How does a binder grip a surface that mixes charged and oily side chains? This site on a bacterial type-4 uracil-DNA glycosylase, formed by helices and neighboring strands and loops, poses that problem: covering hydrophobic groups generally pays, while covering a charge without offering it a partner is costly.

The target sequence is: MPDTWESLRQECLQCRGCALAETRTNVVFGDGAMDAEILFVGEGPGQHEDEQGLPFVGRGGQLLDDMLEMIGLDRTKVYIANVVKCRPPQNRDPLNVEEDACIGFLRRQMALLQPKILVCLGRIAAKVIIKDDFKITKEHGQWFERDGVQMTAVYHPAALLRDPRKRPETFEDLKAIQAKVRELCAHTDI

The binder is a nanobody that starts as: DVQLVESGGGLVQPGGSLRLSCAASGFDLSTYELSWFRQAPGKEREFIGAINWATGNTYYAVSEKGRFTISRDNSKNTLYLQMNSLRPEDTAVYYCAARKPGRLFITAEDVVYWGQGTLVTVSS

Structure prediction before any mutation:
Amino acid sequence: MPDTWESLRQECLQCRGCALAETRTNVVFGDGAMDAEILFVGEGPGQHEDEQGLPFVGRGGQLLDDMLEMIGLDRTKVYIANVVKCRPPQNRDPLNVEEDACIGFLRRQMALLQPKILVCLGRIAAKVIIKDDFKITKEHGQWFERDGVQMTAVYHPAALLRDPRKRPETFEDLKAIQAKVRELCAHTDI
Amino acid sequence: DVQLVESGGGLVQPGGSLRLSCAASGFDLSTYELSWFRQAPGKEREFIGAINWATGNTYYAVSEKGRFTISRDNSKNTLYLQMNSLRPEDTAVYYCAARKPGRLFITAEDVVYWGQGTLVTVSS
Repeated sequence: MPDTWESLRQECLQCRGCALAETRTNVVFGDGAMDAEILFVGEGPGQHEDEQGLPFVGRGGQLLDDMLEMIGLDRTKVYIANVVKCRPPQNRDPLNVEEDACIGFLRRQMALLQPKILVCLGRIAAKVIIKDDFKITKEHGQWFERDGVQMTAVYHPAALLRDPRKRPETFEDLKAIQAKVRELCAHTDI
Repeated sequence: DVQLVESGGGLVQPGGSLRLSCAASGFDLSTYELSWFRQAPGKEREFIGAINWATGNTYYAVSEKGRFTISRDNSKNTLYLQMNSLRPEDTAVYYCAARKPGRLFITAEDVVYWGQGTLVTVSS
């Protein structure tokens, strides 16, 4: 049976496939345009995301909104998701076993979305998506291709909040993303 | 001494069906994702689909058109590929593979164990 967005969402909301189900308040499936050509992927929900069931709604999410606006995007034009859909306790990094159990949902979201561009938000997403030995400080803003999808990584918004010195580099990365959107996307108007 | 042994390949007419098996031994499958790949003559190995052994969840290549079905029998440690409506372009060596889950893209590069393959020939 092929997935639909609704069937996949309902399955994900009911998931108890790893120990994070025991401590989450809400599953954070993802949010955005169902025909988006650009997919942003972070590592997992924080406290505000867990409470609201929506990705990137805390302080990092507000910075992400600003980053999108800088290049003519907004949440109506993109899709935003995470590698793990449930909040790790105390906002710790996800464990490998939690990523392993949850990655199937992101793969199925990819199959439904078929994006042209995938932007990893931070080191953990980049390791899951681009390569295991990804070095965010050296390789952010570099471009990779797999299965017709153009991929890059930027510093996670939370890292930009902690260290504003990374923001000029991130602005350059955002300009490169804007150029890729203009080059590759058919219906994303910026 | 991990082993993946494919069987069930052979000659089949266009429009026919075939079920491949992969018997797995020598390791704990519950931490693996088992996959089918195929390699047509002169081409690279091509991902068909995978199953997370612990959960039974399946995932298929985007190009897959619903003619192939992956299943498992946990009691026999056996992976299956049911192939229907076979065409001459499905002629290939079919491989069973095992890899750790957790990566977004499924590639031959991430495979830890390969089977030796079973040949499927689709021809009149």

Residues are numbered sequentially along each chain, not by an antibody scheme. All structures and binding changes here are computed from modelled interfaces, not measured. Each mutant is compared with the parent sequence, meaning the best design so far.

## Thr58Ile

What happens to binding if we go with Thr58Ile in the binder's CDR2? Predicted binding is roughly unchanged. Threonine has no steady contact with the target, and the more hydrophobic isoleucine only grazes target Arg108. The parent sequence stays as it is.

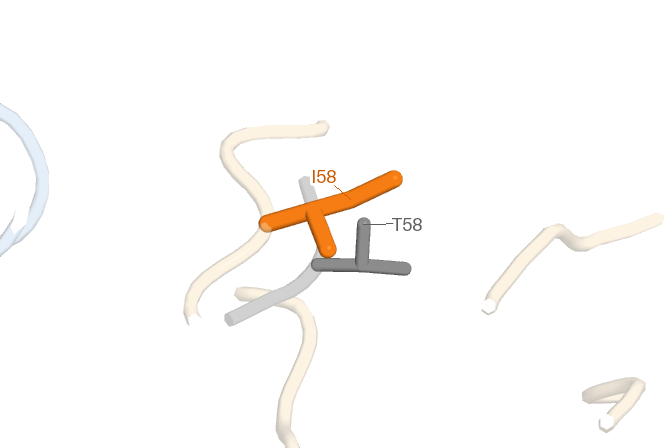
Thr58Ile, with the old side chain gray and the new one orange; target residues, blue in close-ups, are too distant to be drawn here. The close-ups each come from a single predicted structure, whose polar contacts are dashed; only those that persist from model to model count as bonds in the text.

## Gly102Trp

If Gly102Trp were adopted in CDR3, would it be worth keeping? No, predicted binding declines sharply. The glycine backbone hydrogen-bonds to target Asp100, whereas the mutant cannot be placed reliably on the target. The bulky indole may not fit where the loop approaches so closely.

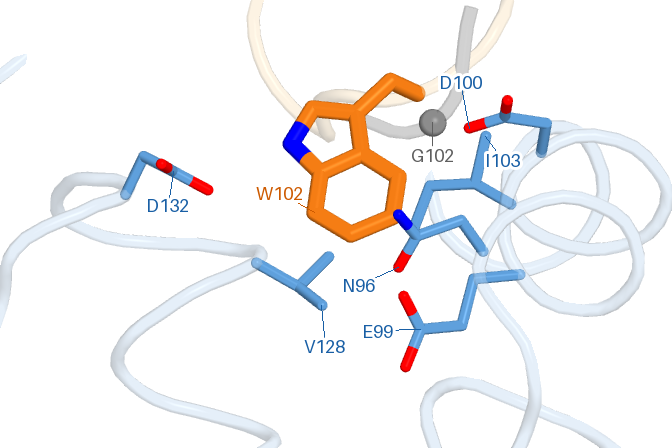
Gly102Trp with target Asn96, Glu99, Asp100, Ile103, Val128 and Asp132.

## Gly102Ala

Suppose Gly102Ala were present instead: would the nanobody be a poorer binder? Yes, it is predicted to be poorer. Again a defined backbone bond to target Asp100 gives way to an uncertain binding geometry. That even a methyl group costs something suggests tight space, or a backbone shape that favors glycine.

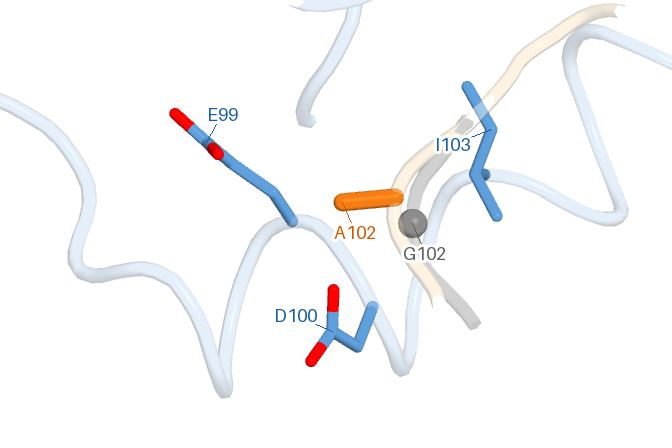
Gly102Ala with target Glu99, Asp100 and Ile103.

## Tyr59Phe

What is the impact of Tyr59Phe in CDR2? Predicted binding strength increases. Tyrosine rests against target Arg107, while phenylalanine lies against both Arg107 and Arg108. Losing the hydroxyl probably lets the ring settle along these arginines, whose carbon chains offer nonpolar surface despite their charged tips. This mutant becomes the parent sequence.

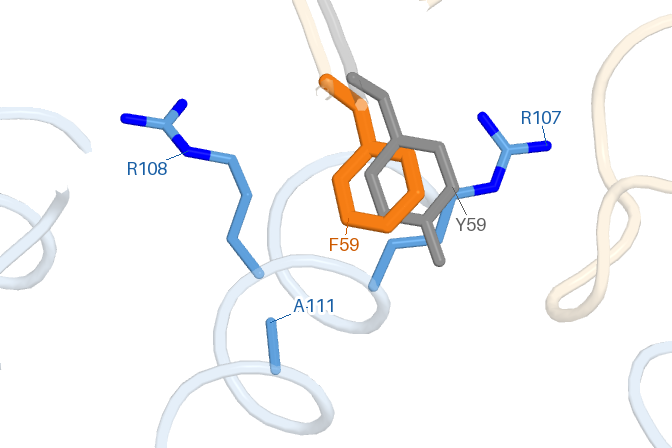
Tyr59Phe with target Arg107, Arg108 and Ala111.

## Ile106Asp

Would swapping in Ile106Asp in CDR3 be an upgrade? No, the prediction is more of a wash. Packing against target Arg107 becomes a salt bridge, and binder Phe105 gains contact with target Asp147 and Val149. However, the backbones of binder Arg103 and Leu104 lose their hydrogen bonds to Arg107, and Arg103 loses its bond to the backbone of target Val128. The changes appear to cancel, and Ile106 stays.

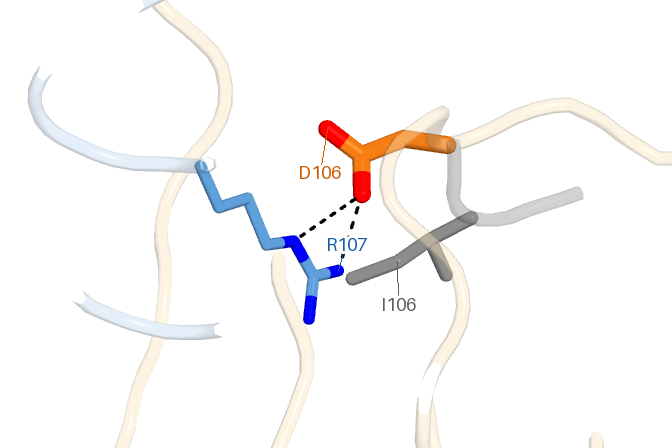
Ile106Asp with target Arg107.

## Phe105Val

Does Phe105Val in CDR3 retain, exceed or fall short of the parent sequence's binding? It is predicted to fall far short. The phenyl ring lies against target Met110, Arg146 and Met151, but with valine no dependable complex emerges. Valine is hydrophobic too, yet probably too short to span this patch.

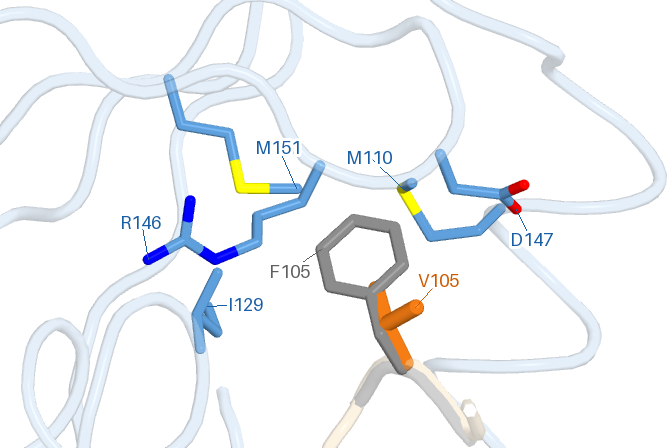
Phe105Val with target Met110, Ile129, Arg146, Asp147 and Met151.

## Leu104Gln

What happens if we choose Leu104Gln in CDR3? Modelled binding gets much weaker. Leucine nestles among target Leu106, Arg107, Met110 and Ile129, while its backbone hydrogen-bonds to Arg107 and to the backbone of target Val128. The mutant's placement is uncertain, plausibly because a polar amide gives up water for little return in this largely oily spot.

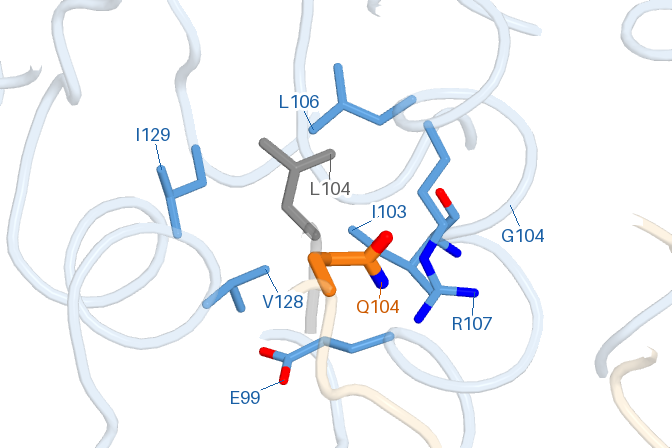
Leu104Gln laid onto the parent sequence's pose, with target residues including Ile103, Leu106, Arg107, Val128 and Ile129.

## Thr58Ile beside Phe59

Would Thr58Ile be worth keeping now that the binder carries Phe59? Yes, predicted binding improves greatly. As before, threonine makes no lasting contact and isoleucine only brushes target Arg108. Elsewhere, binder Asn57 gains packing against target Gly104, and binder Thr107 loses contact with target Arg146.

These shifts do not readily explain so large a gain. Only binder position 59 differs from the earlier test, so the neighbors may jointly influence how CDR2 sits. Ile58 joins Phe59 in the parent sequence.

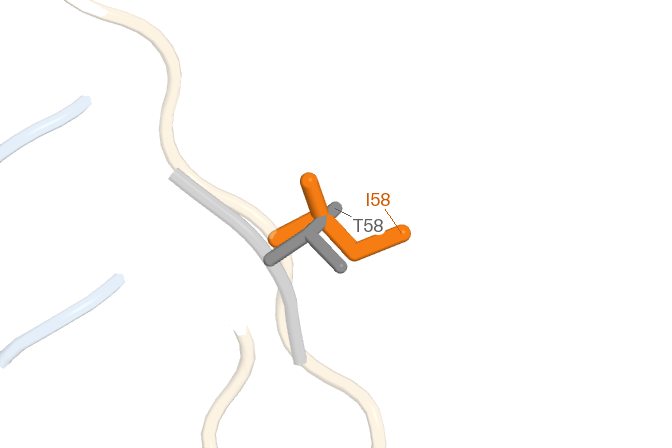
Thr58Ile, with no target residue near enough to be drawn.

## Phe105Asn

Suppose Phe105Asn were present: would this be a poorer binder? Yes, a far poorer one by prediction. The ring that covers target Met110, Arg146 and Met151 is gone, and no trustworthy binding geometry remains. A short, polar amide is probably a poor partner for methionines.

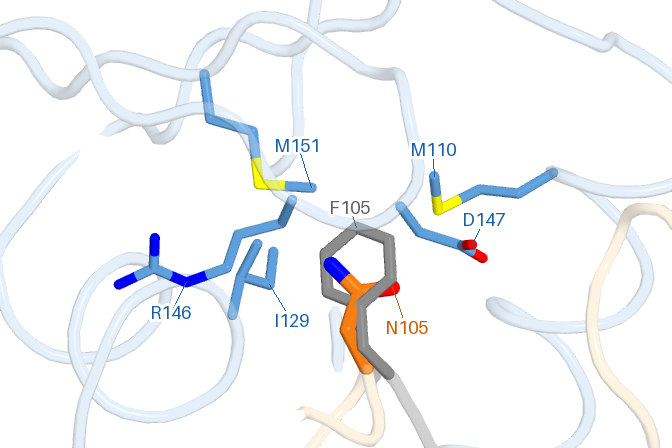
Phe105Asn with target Met110, Ile129, Arg146, Asp147 and Met151.

## Gly102Arg

How does Gly102Arg affect binding strength? The computed strength decreases steeply. Arginine keeps the backbone bond to target Asp100 and reaches target Asn96. Binder Pro101 gains a backbone bond to target Arg107 and binder Thr107 regains target Arg146, while binder Asn57 leaves target Gly104. These contacts do not account for the drop; strain from replacing glycine is one possibility.

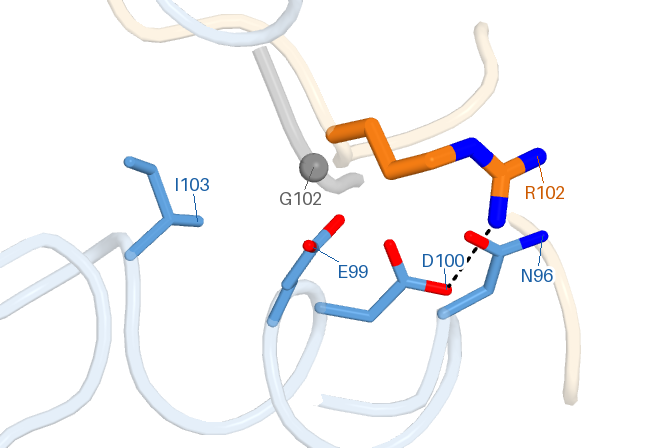
Gly102Arg with target Asn96, Glu99, Asp100 and Ile103.

## Thr55Ser

Would Thr55Ser in CDR2 be an upgrade? No, it is a predicted downgrade. Threonine sits against target Gly17 and Ala101, whereas serine only skims Ala101. Both carry a hydroxyl, so threonine's methyl group likely supplies the useful packing.

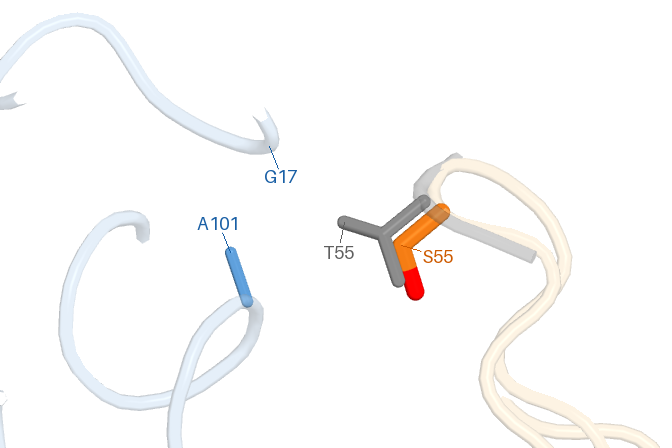
Thr55Ser with target Gly17 and Ala101.

## Phe105Tyr

Does Phe105Tyr match, beat or trail the parent sequence? It trails far behind in predicted binding. Tyrosine still meets target Arg146 and Met151 but loses Met110. The added hydroxyl may displace the ring or be costly to bury, so being aromatic is apparently not enough.

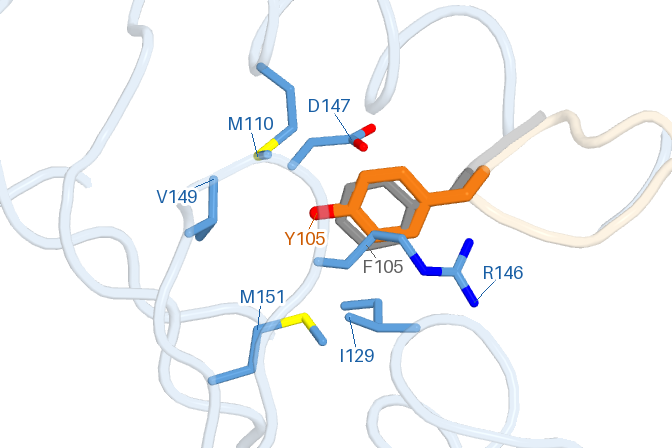
Phe105Tyr with target Met110, Ile129, Arg146, Asp147, Val149 and Met151.

## Gly102Tyr

What happens to binding with Gly102Tyr? It is predicted to get much weaker. Tyrosine preserves the backbone bond to target Asp100, leans on that residue and hydrogen-bonds to target Asp132. The extra contacts leave the loss unexplained, but every replacement tried here is consistent with a loop that needs glycine's small size or flexibility.

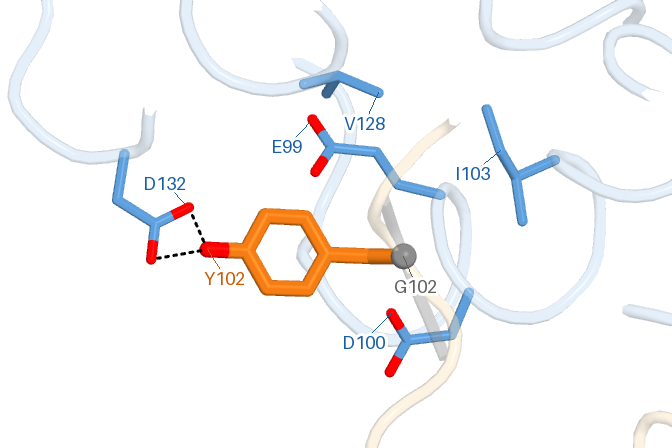
Gly102Tyr with target Glu99, Asp100, Ile103, Val128 and Asp132.

## Arg99Asn

If Arg99Asn were adopted in CDR3, would it be worth keeping? No, modelled binding declines. Binder Arg99 puts a positive charge near the positive target Arg107, and asparagine removes it without forming a steady contact. Binder Val62 gains contact with target Asp147, and binder Arg103 with target Lys127 and Lys131.

In CDR2, however, Asn52 loses its hydrogen bond to the backbone of target Asp100, while Thr55 and Asn57 come away from target Ala101 and Gly104. That loosening may outweigh the relief from repulsion.

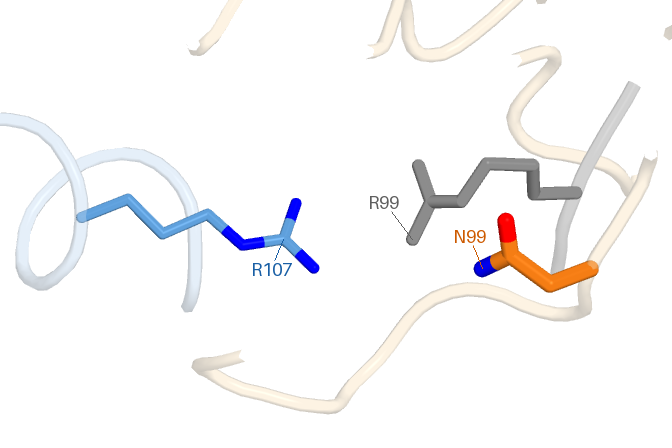
Arg99Asn with target Arg107.

## Arg99Leu

Suppose Arg99Leu were present: would the nanobody bind more poorly? No, it is expected to bind better. Leucine also removes the charge near target Arg107 and has no persistent target contact. Binder Gly102 loses its backbone bond to target Asp100, but the CDR2 contacts survive. Leucine may relieve the repulsion while supporting the binder's loops better than asparagine does. The mutation is carried forward.

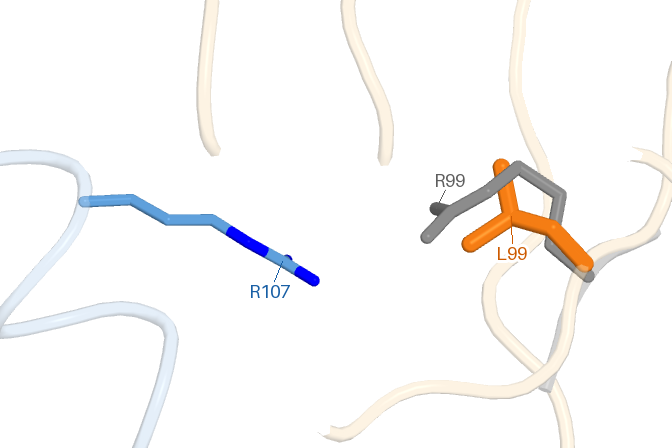
Arg99Leu with target Arg107.

## What the target favors

The best design combines Thr58Ile, Tyr59Phe and Arg99Leu. Its interface is modelled with confidence, and its predicted binding is far better than that of the starting design.

Its sequence is: DVQLVESGGGLVQPGGSLRLSCAASGFDLSTYELSWFRQAPGKEREFIGAINWATGNIFYAVSEKGRFTISRDNSKNTLYLQMNSLRPEDTAVYYCAALKPGRLFITAEDVVYWGQGTLVTVSS

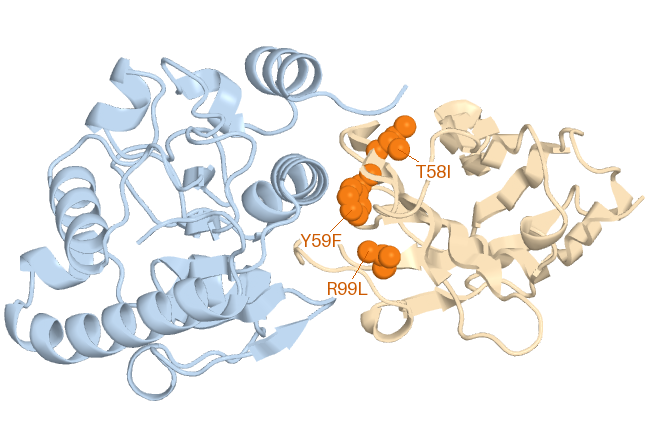
The whole final complex, with the target pale blue, the binder pale orange and the side chains that differ from the start as orange spheres.

The predictions favor a closely fitted hydrophobic anchor in CDR3: Leu104 against target Leu106, Met110 and Ile129, and Phe105 across target Met110, Arg146 and Met151. They also favor glycine at binder position 102, even over residues that add contacts.

Target Arg107 is the hub of the modelled interface. It receives a salt bridge from binder Glu33, backbone hydrogen bonds from Arg103 and Leu104, and packing from Phe59, Leu104 and Ile106, although aspartate at binder position 106 does about as well. Nearby, binder position 99 fares better with leucine than with positive arginine or polar asparagine. In CDR2, the predictions prefer threonine at 55, phenylalanine at 59 and, alongside that phenylalanine, isoleucine at 58.

The binder changes they argue against are an added side chain at 102, a polar amide at 104, a smaller or hydroxyl-bearing residue at 105, and the loss of the methyl group at 55.